The starting design is an antibody Fv modelled against a ThiS family protein.

Target: MAKLRLLKTGHGDLCLAEWDKDRPETITDAAAAFAEHFTPGRLAFRLDGPGQTRPIRAFDATAPEILLVPAIQGG

Starting design: VH: EVQLVESGGGLVQPGGSLRLSCAASGFTFSSAYMHWVRQAPGKGLEWVASIDTSDGSTSYADSVKGRFTISADTSKNTAYLQMNSLRAEDTAVYYCARDTESDGLDDYLGSGGIILYWGQGTLVTVSS VL: DIQMTQSPSSLSASVGDRVTITCRASQSIYYSLAWYQQKPGKAPKLLIYSAFPLLSGVPSRFSGSRSGTDFTLTISSLQPEDFATYYCQQSSSSPLTFGQGTKVEIK

This is the structural model for those sequences.
């Protein structure tokens, strides 16, 4: 099962969805969760293993894990 | 421009008290997470206390619980650290810091723990 | 409490070297880790948050990664302005805790 997670302050992380690449209804549900939570104040990354992070701008059902993080700008 | 300016440090005897102030500007102070972080001379960083200025909730390191009190006055855009029963091991530079806190989509009552803005620090020396 | 064990405590390197600093959490913190740079007499400065994103304005020679409870900060080609002490810090749970620091010195 692939996972969509959100890194939230004060709570560590939340699992927003899980999907199975072979079960289309799970993909549809995960894509909807991604669209709901991928807002202008967030960055999205696919995580393929240690040091293997890649930015994405749309839901990617082929990713083993997707992480949403806050977009923090330096002062 | 975000600015944090600490004041109130100095020399104090063991068992004494001292109140630090952190004057804040450049952000909405009434809805912020504020920290005090200290650094003993030649040593690393140690988190001391936090306050959510929106609801007044606080948290403290075990080393200071019962002796230190963090507070905020939103009418003055100022955070405070009241330090009582001071010990030699409290000798440090004390930094006021602002958390980069939540993404704004959910109600969080805790610190985010990502510290973007730091003051330049105020030295507290506890010595006989 | 979550202990952050940082290594090495110091290192000497030359301009242009690849430098790697590691930080190990005593329990899972997922990606809730930040890296700070501190120069003598100055406040710490945030470089990396959430284990790998760079704060805007931080040079791309800095990178962060996670493998389980092991985290790394890498400087791909050390520059003169990078000689400083580096701290990791977990934000997974209270109390917030820092590694003991890694001093990067000129060889």
């Amino acid at each position: 099962m692939a996972k969509l997670r959100l890194l939230k302050t004060g709570h560590g992380d939340l699992c927003l969805a899980e999907w199975d690449k072979d079960r289309p209804e799970t993909i549809t549900d995960a894509a909807a969760a991604f669209a709901e939570h991928f807002t202008p104040g967030r960055l999205a990354f696919r995580l393929d293993g240690p040091g293997q992070t890649r930015p994405i701008r749309a839901f990617d059902a082929t990713a083993p894990e997707i992480l949403l993080v806050p977009a923090i700008q330096g002062g | 421009e975000v600015q944090l300016v600490e004041s109130g440090g100095g020399l104090v005897q063991p068992g004494g008290s001292l109140r630090l102030s952190c004057a804040a500007s450049g952000f909405t102070f009434s809805s912020a997470y504020m920290h005090w972080v200290r650094q003993a001379p030649g040593k690393g960083l140690e988190w001391v206390a936090s306050i959510d200025t929106s609801d007044g909730s606080t948290s403290y390191a075990d080393s200071v619980k019962g002796r230190f009190t963090i507070s905020a006055d939103t009418s003055k855009n100022t955070a405070y650290l009241q330090m009582n029963s001071l010990r030699a091991e409290d000798t440090a530079v004390y930094y006021c810091a602002r958390d980069t806190e939540s993404d704004g989509l959910d109600d969080y009552l805790g610190s985010g723990g990502i510290i973007l803005y730091w003051g330049q620090g105020t030295l507290v020396t506890v010595s006989s | 409490d979550i202990q952050m064990t940082q290594s090495p405590s110091s290192l000497s390197a030359s301009v242009g070297d690849r430098v790697t600093i590691t930080c190990r959490a005593s329990q899972s913190i997922y990606y809730s880790l930040a890296w700070y740079q501190q120069k003598p007499g100055k406040a710490p400065k945030l470089l990396i948050y959430s284990a790998f994103p760079l704060l805007s304005g931080v040079p791309s020679r800095f990178s962060g990664s996670r493998s389980g409870t092991d985290f790394t900060l890498t400087i791909s080609s050390l520059q003169p302005e990078d000689f400083a002490t580096y701290y990791c810090q977990q934000s997974s749970s209270s109390p917030l805790t820092f590694g003991q620091g890694t001093k990067v010195e000129i060889k």

Every structure and every shift in binding described here is a computed prediction, unconfirmed by experiment. Numbering is sequential along each chain. Residues marked VH or VL belong to the antibody, and unmarked ones to the target.

The light chain lies across the target's strands. VL Y30 and VL Y31 cover the area around L7 and L67, while VL F52 and VL P53 rest against F45. The target's C-terminal tail, around I72, meets VL Y49, VL L55 and part of CDR-H3, a long loop that also reaches K8 and R42. Each candidate makes a few swaps in the best design so far, the baseline.

## Candidate 1: CDR-H1 and late CDR-H3

With VH Y33->W, VH I114->Q and VH L116->G, the design comes out far behind in the prediction, and no reliable pose emerges. In the baseline, VH I114 packs against I72, VH L116 grazes the tail, and VH Y33 has no steady contact. Removing hydrophobic side chains beside I72 is a plausible cause.

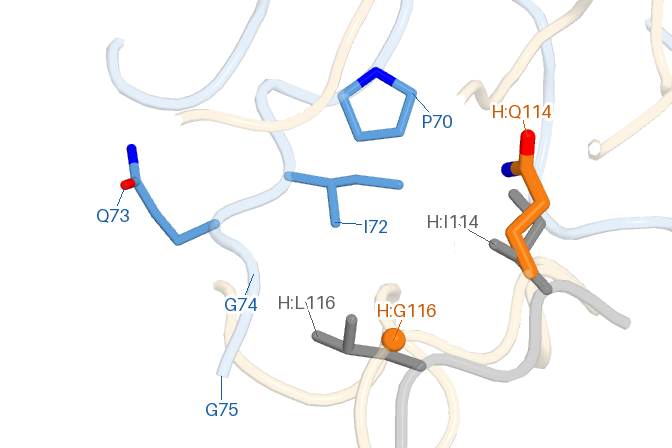
VH I114->Q and VH L116->G near I72, Q73 and G74, with old side chains in gray, new ones in orange and target residues in blue. Here and below, any dashes link polar atoms that lie close in one sampled model; a bond that most other predictions lack is treated as absent in the text.

## Candidate 2: both ends of CDR-H3

VH S102->G, VH D103->E and VH Y117->H come out behind in the prediction. Of the original residues, only VH D103 has a firm contact, a salt bridge with R42. Glutamate keeps the charge on a longer arm, and glycine may loosen the loop, but the placement is too uncertain to show what matters.

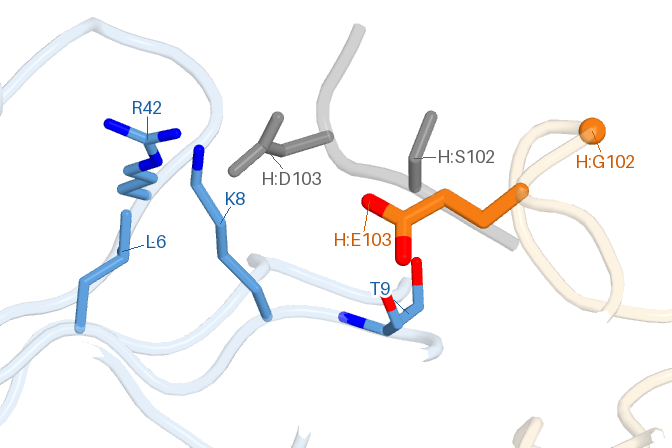
VH D103->E and VH S102->G near K8 and R42, with the variant laid onto the baseline's pose.

## Candidate 3: the middle of CDR-H3

The prediction is about level for VH D103->E, VH L105->Y and VH Y108->Q. VH E103 loses the salt bridge, VH 105 moves from R42 to P70, and VH 108 gives up K8 to brush H11. This stretch seems adaptable, and the salt bridge dispensable.

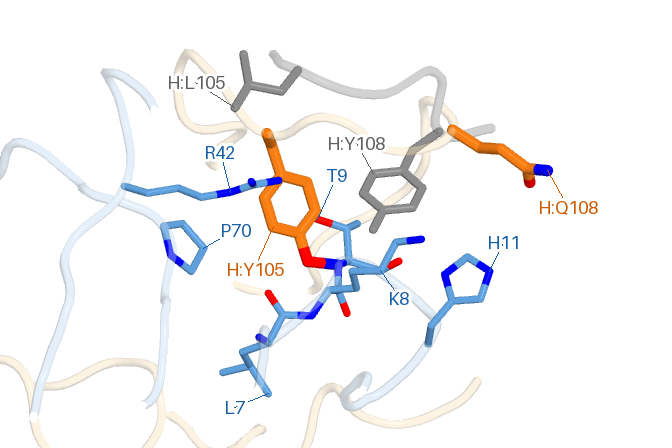
VH L105->Y and VH Y108->Q near K8, H11, R42 and P70, with the old binder laid onto the new pose.

## Candidate 4: three separate loops

Combining VH D106->Q, VL Y31->F and VL L55->S puts the design far behind in the prediction, without a dependable pose. VH D106 only skims R42, and phenylalanine preserves the ring that VL Y31 lays on L7, L47 and L67. Suspicion falls on VL L55, whose packing along the tail a small, polar serine could hardly reproduce.

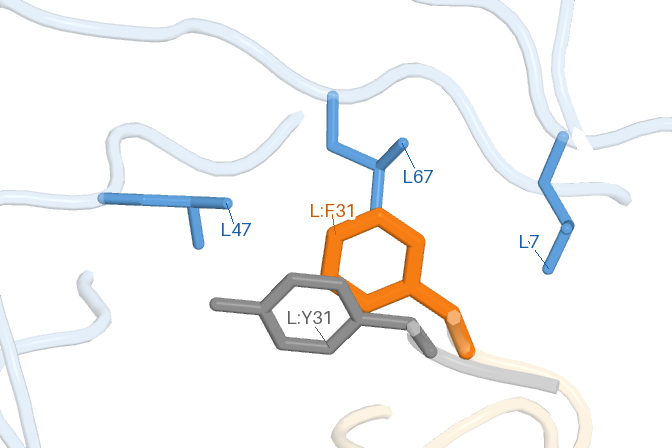
VL Y31->F beside L7, L47 and L67.

## Candidate 5: small side chains

VH S102->T, VH G112->A and VL S56->G leave the prediction roughly unchanged. VH 102 stays out of contact. VH A112 gains a backbone hydrogen bond to T9, while VL G56 loses serine's bond to the G74 backbone. The changes may cancel, or each may count for little.

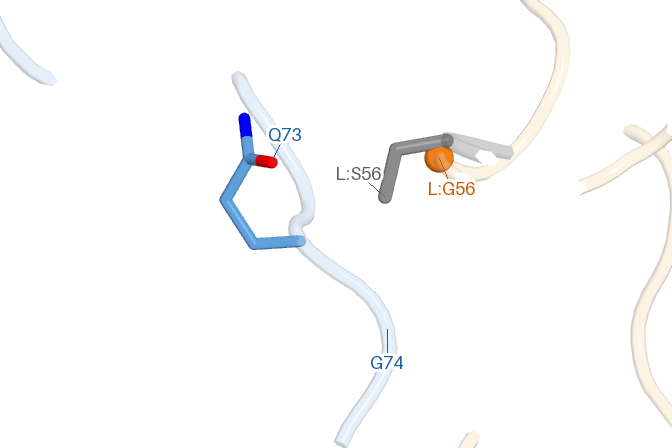
VL S56->G next to Q73 and G74.

## Candidate 6: CDR-L2

This candidate carries VL F52->M, VL L55->Q and VL S56->I, and comes out far behind in the prediction. The model cannot place it with confidence. VL F52 had set a rigid ring against F45, L47, T53 and L67, a patch that flexible methionine may fill poorly. The tail contacts of VL L55 and VL S56 are also at stake.

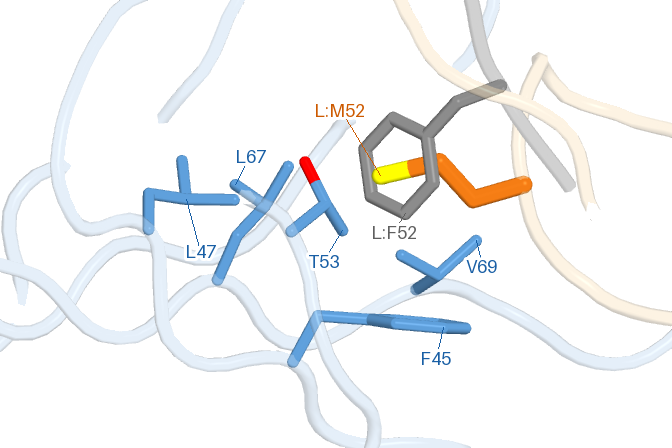
VL F52->M among F45, L47, T53 and L67.

## Candidate 7: larger rings

VH L105->Y, VH Y108->W and VL S50->F finish about even with the baseline in the prediction. VH Y105 shifts to T39 and P40, VH W108 spreads over L6 to K8 and H11, and VL F50 extends beyond V69 to L7, K8, T9 and P70. However, VL Y30 loses L67, VL F52 loses L47 and VL P53 loses F45. The added bulk appears to trade old packing for new.

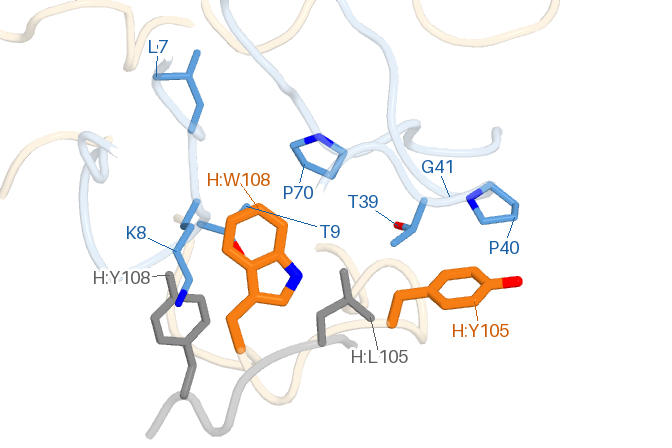
VH Y108->W and VH L105->Y near K8, T39, P40 and P70.

## Candidate 8: CDR-L1 and VH 105

The prediction puts VH L105->G, VL Y30->L and VL S32->Y far behind, with no settled pose. VL Y30 had packed on R5, L7, D13 and L67 and hydrogen-bonded to R5 and E65. Leucine has neither its reach nor its hydroxyl. Crowding from VL Y32, or losing the VH L105 contact with R42, could also contribute.

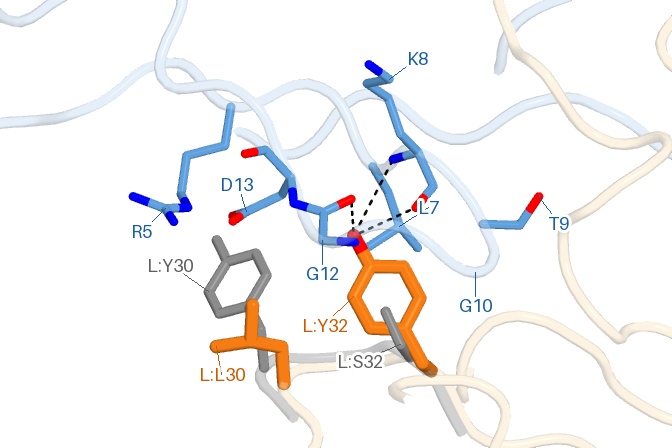
VL S32->Y and VL Y30->L near R5, L7, G12 and D13.

## Candidate 9: CDR-H3 and VL 53

VH S111->Y, VH G112->T and VL P53->I come out ahead in the prediction, and all three enter the baseline. The old heavy-chain pair only grazed T9 and G10. Now VH Y111 packs on G10 and H11 with a backbone hydrogen bond to H11, and VH T112 and VL S91 both bond backbone to backbone with G10.

VL I53 reaches L43 and V69 as well as F45, although VL S50 lets go of V69. A better grip on the turn and a fuller hydrophobic patch may both help.

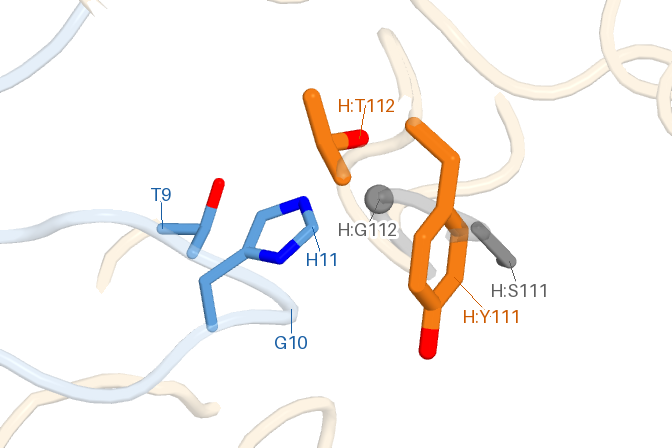
VH S111->Y and VH G112->T at T9, G10 and H11, with the old binder laid onto the new pose.

## Candidate 10: smaller side chains

Introducing VH L109->V, VH L116->G and VL Y30->V drops the design far behind in the prediction. VH V109 no longer reaches H11, and VH G116 loses a light touch on the tail. VL V30 keeps only D13, and neighboring VL Y31 loses L7. Uncovering these strands probably outweighs small gains at T9 and G12.

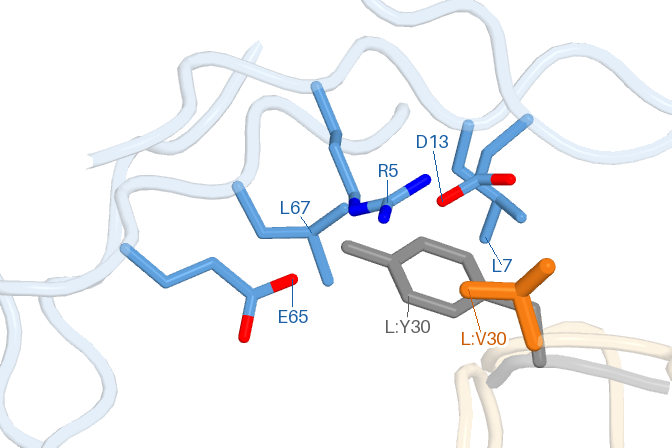
VL Y30->V facing R5, L7, D13, E65 and L67.

## Candidate 11: VH 114, VL 31 and VL 56

VH I114->V, VL Y31->R and VL S56->L land far behind in the prediction, and the pose is unresolved. Arginine would bring a charge to the leucine patch of L7, L47 and L67, a likely mismatch. Valine also shortens the side chain that packs on T9 and I72, whereas VL S56 had little contact to lose.

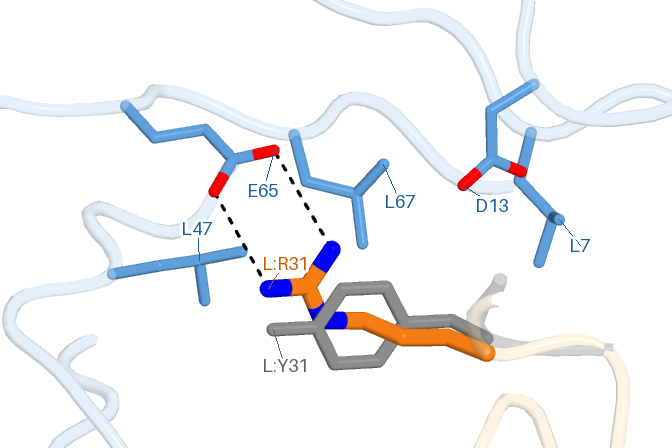
VL Y31->R near L7, L47 and L67.

## Candidate 12: VH 111, VL 30 and VL 55

With VH Y111->A, VL Y30->D and VL L55->Q, the design is far behind in the prediction and has no trustworthy pose. The swaps remove a ring from G10 and H11, put an acid near the acidic D13 and E65, and turn a contact with I72 polar. Any of these could be costly.

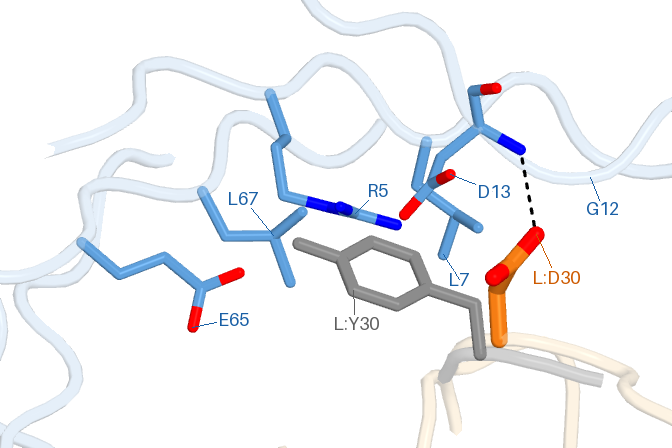
VL Y30->D near R5, D13 and E65.

## Candidate 13: three tyrosines

VH Y108->M, VH Y117->L and VL Y30->Q also come out far behind in the prediction. VH M108 picks up K8 and VH D107 forms a salt bridge with R42, while VH L117 loses a faint contact with Q73 and VH Y111 slips off G10. Glutamine can hydrogen-bond, yet VL Q30 merely packs on D13, suggesting that polarity cannot replace the ring.

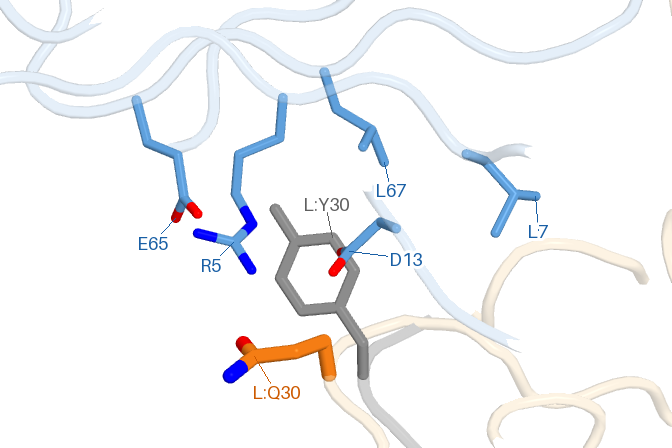
VL Y30->Q beside R5, L7, D13, E65 and L67.

## Candidate 14: CDR-L3 and VH 109

The prediction places VH L109->F, VL S94->G and VL L96->G ahead, making this the new baseline. VH 109 moves its packing from H11 to K8. Neither light-chain residue had a steady contact, but VL G94 now bonds backbone to backbone with G10, perhaps because the glycines let CDR-L3 adjust.

VH Y117 also engages G75. The gain comes despite lost hydrogen bonds from VL Y30 to R5 and from VL Y49 to P70.

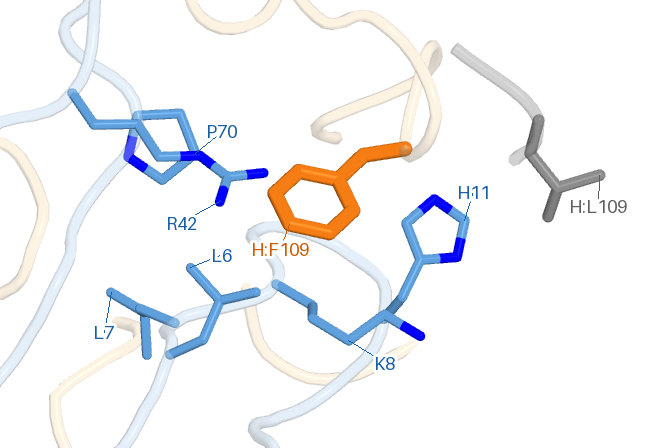
VH L109->F near K8 and H11, with the old binder laid onto the new pose.

## Candidate 15: VH 117, VL 30 and VL 91

VH Y117->I, VL Y30->M and VL S91->G fall far behind in the prediction. VL G91 keeps its bond to G10, which needs no side chain. VH I117 loses G75, though, and VL M30 retains R5 and D13 but misses L7, E65 and L67. Again, no substitute at VL 30 has matched tyrosine's coverage.

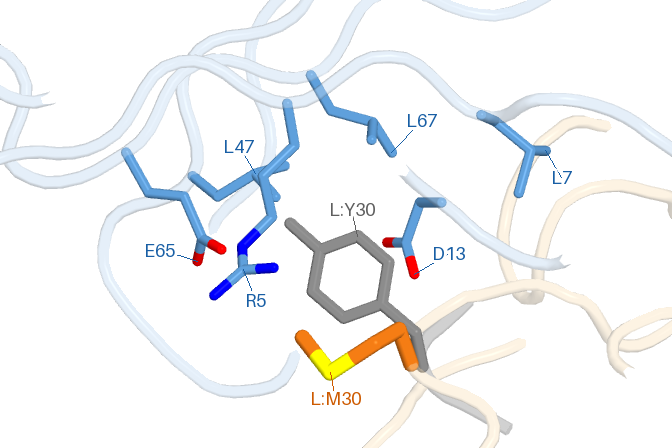
VL Y30->M near R5, L7, D13, E65 and L67.

## Candidate 16: around G10

For VH Y111->D, VL S32->Y and VL G94->L, the predicted result is far behind the baseline. Where serine only grazed L7, VL Y32 packs on L7, K8 and G12 and hydrogen-bonds to the target's backbone. But VH D111 loses H11, VL L94 loses the G10 bond, and VL S92 loses its backbone bonds to H11 and G12. The new contacts apparently cannot make up for a weakened hold on the turn.

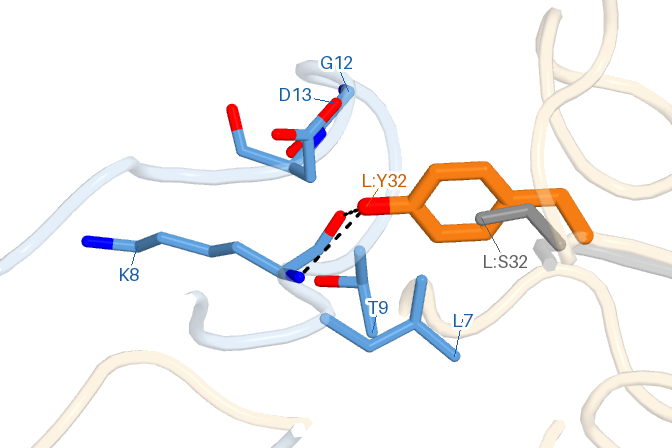
VL S32->Y against L7, K8, G12 and D13.

## Candidate 17: leucines in CDR-L2

VH L116->Y, VL F52->L and VL I53->L come out far behind in the prediction. VH Y116 and VL L53 keep their predecessors' contacts, but VL L52 touches only T53, leaving F45, L47 and L67. That missing ring is the likeliest explanation, though VH Y117 also comes away from G75.

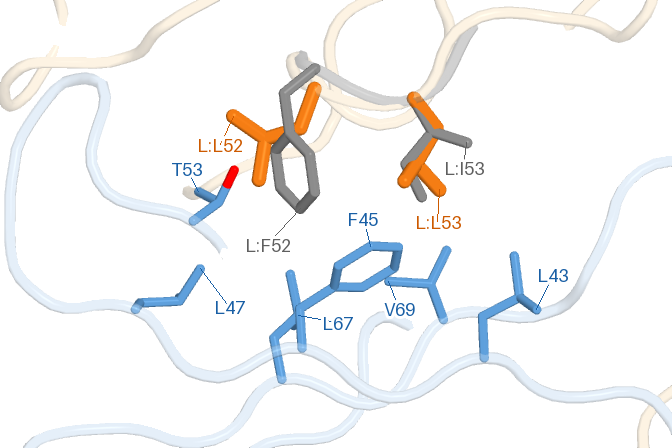
VL F52->L and VL I53->L over L43, F45, L47, T53 and L67.

## Candidate 18: CDR-H3 and VL 92

VH D106->N, VH Y108->F and VL S92->D move ahead in the prediction and are kept. VH F108 packs on T9 and P70, where tyrosine had only brushed L6, K8 and R42. VH N106 gives up a salt bridge with R42, and VH T112 loses its G10 bond. VL D92 preserves the backbone bonds to H11 and G12 but brings a like charge near D13. The ring's new seat may help, but these mixed contacts do not clearly explain the gain.

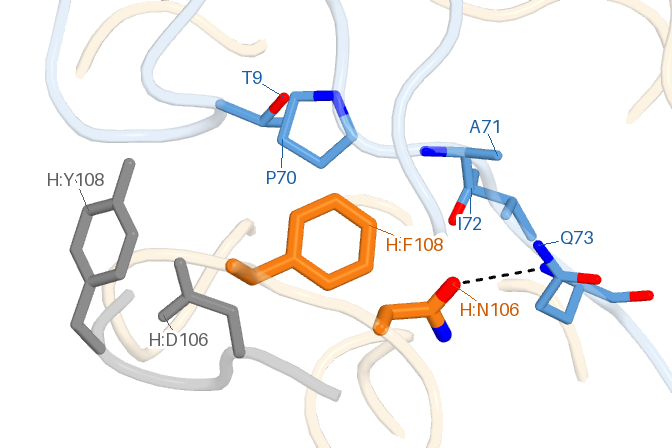
VH Y108->F and VH D106->N near T9, P70 and I72, with the old binder laid onto the new pose.

## What this target wants

The best design combines the swaps of candidates 9, 14 and 18, and comes out far ahead of the start in the prediction.

Final design: VH: EVQLVESGGGLVQPGGSLRLSCAASGFTFSSAYMHWVRQAPGKGLEWVASIDTSDGSTSYADSVKGRFTISADTSKNTAYLQMNSLRAEDTAVYYCARDTESDGLNDFFGYTGIILYWGQGTLVTVSS VL: DIQMTQSPSSLSASVGDRVTITCRASQSIYYSLAWYQQKPGKAPKLLIYSAFILLSGVPSRFSGSRSGTDFTLTISSLQPEDFATYYCQQSDSGPGTFGQGTKVEIK

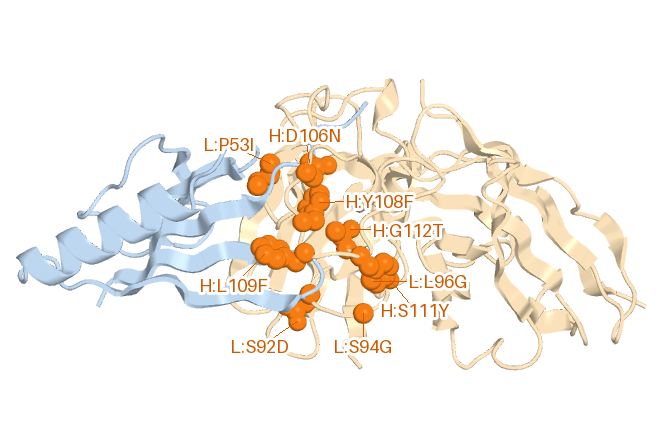
The final complex, with the target in pale blue, the binder in pale orange and side chains that differ from the start as orange spheres.

Because swaps came in groups, lessons about single positions are inferences. On the strands, the predictions favor aromatic rings: VL Y30 spanning L7 and L67 while bonding to E65, VL Y31 on L47 and L67, and VL F52 on F45 and L47. Beside them, the branched VL I53 covers L43, F45 and V69.

Around K8 to G12, they favor rings at VH 108, VH 109 and VH 111, along with backbone hydrogen bonds from VL 91 and VL 92 and glycines nearby in CDR-L3. At the tail, they favor hydrophobic cover for I72 from VH I114, VL Y49 and VL L55. The salt bridge to R42, finally made by VH D107, seems free to move between positions.

The predictions argue against non-aromatic residues at VL 30, VL 31 or VL 52, polar ones at VL 55, tyrosine at VL 32, and removing the side chain at VH 116. Above all, they discourage adding contacts at the expense of the strand packing or the backbone bonds around G10.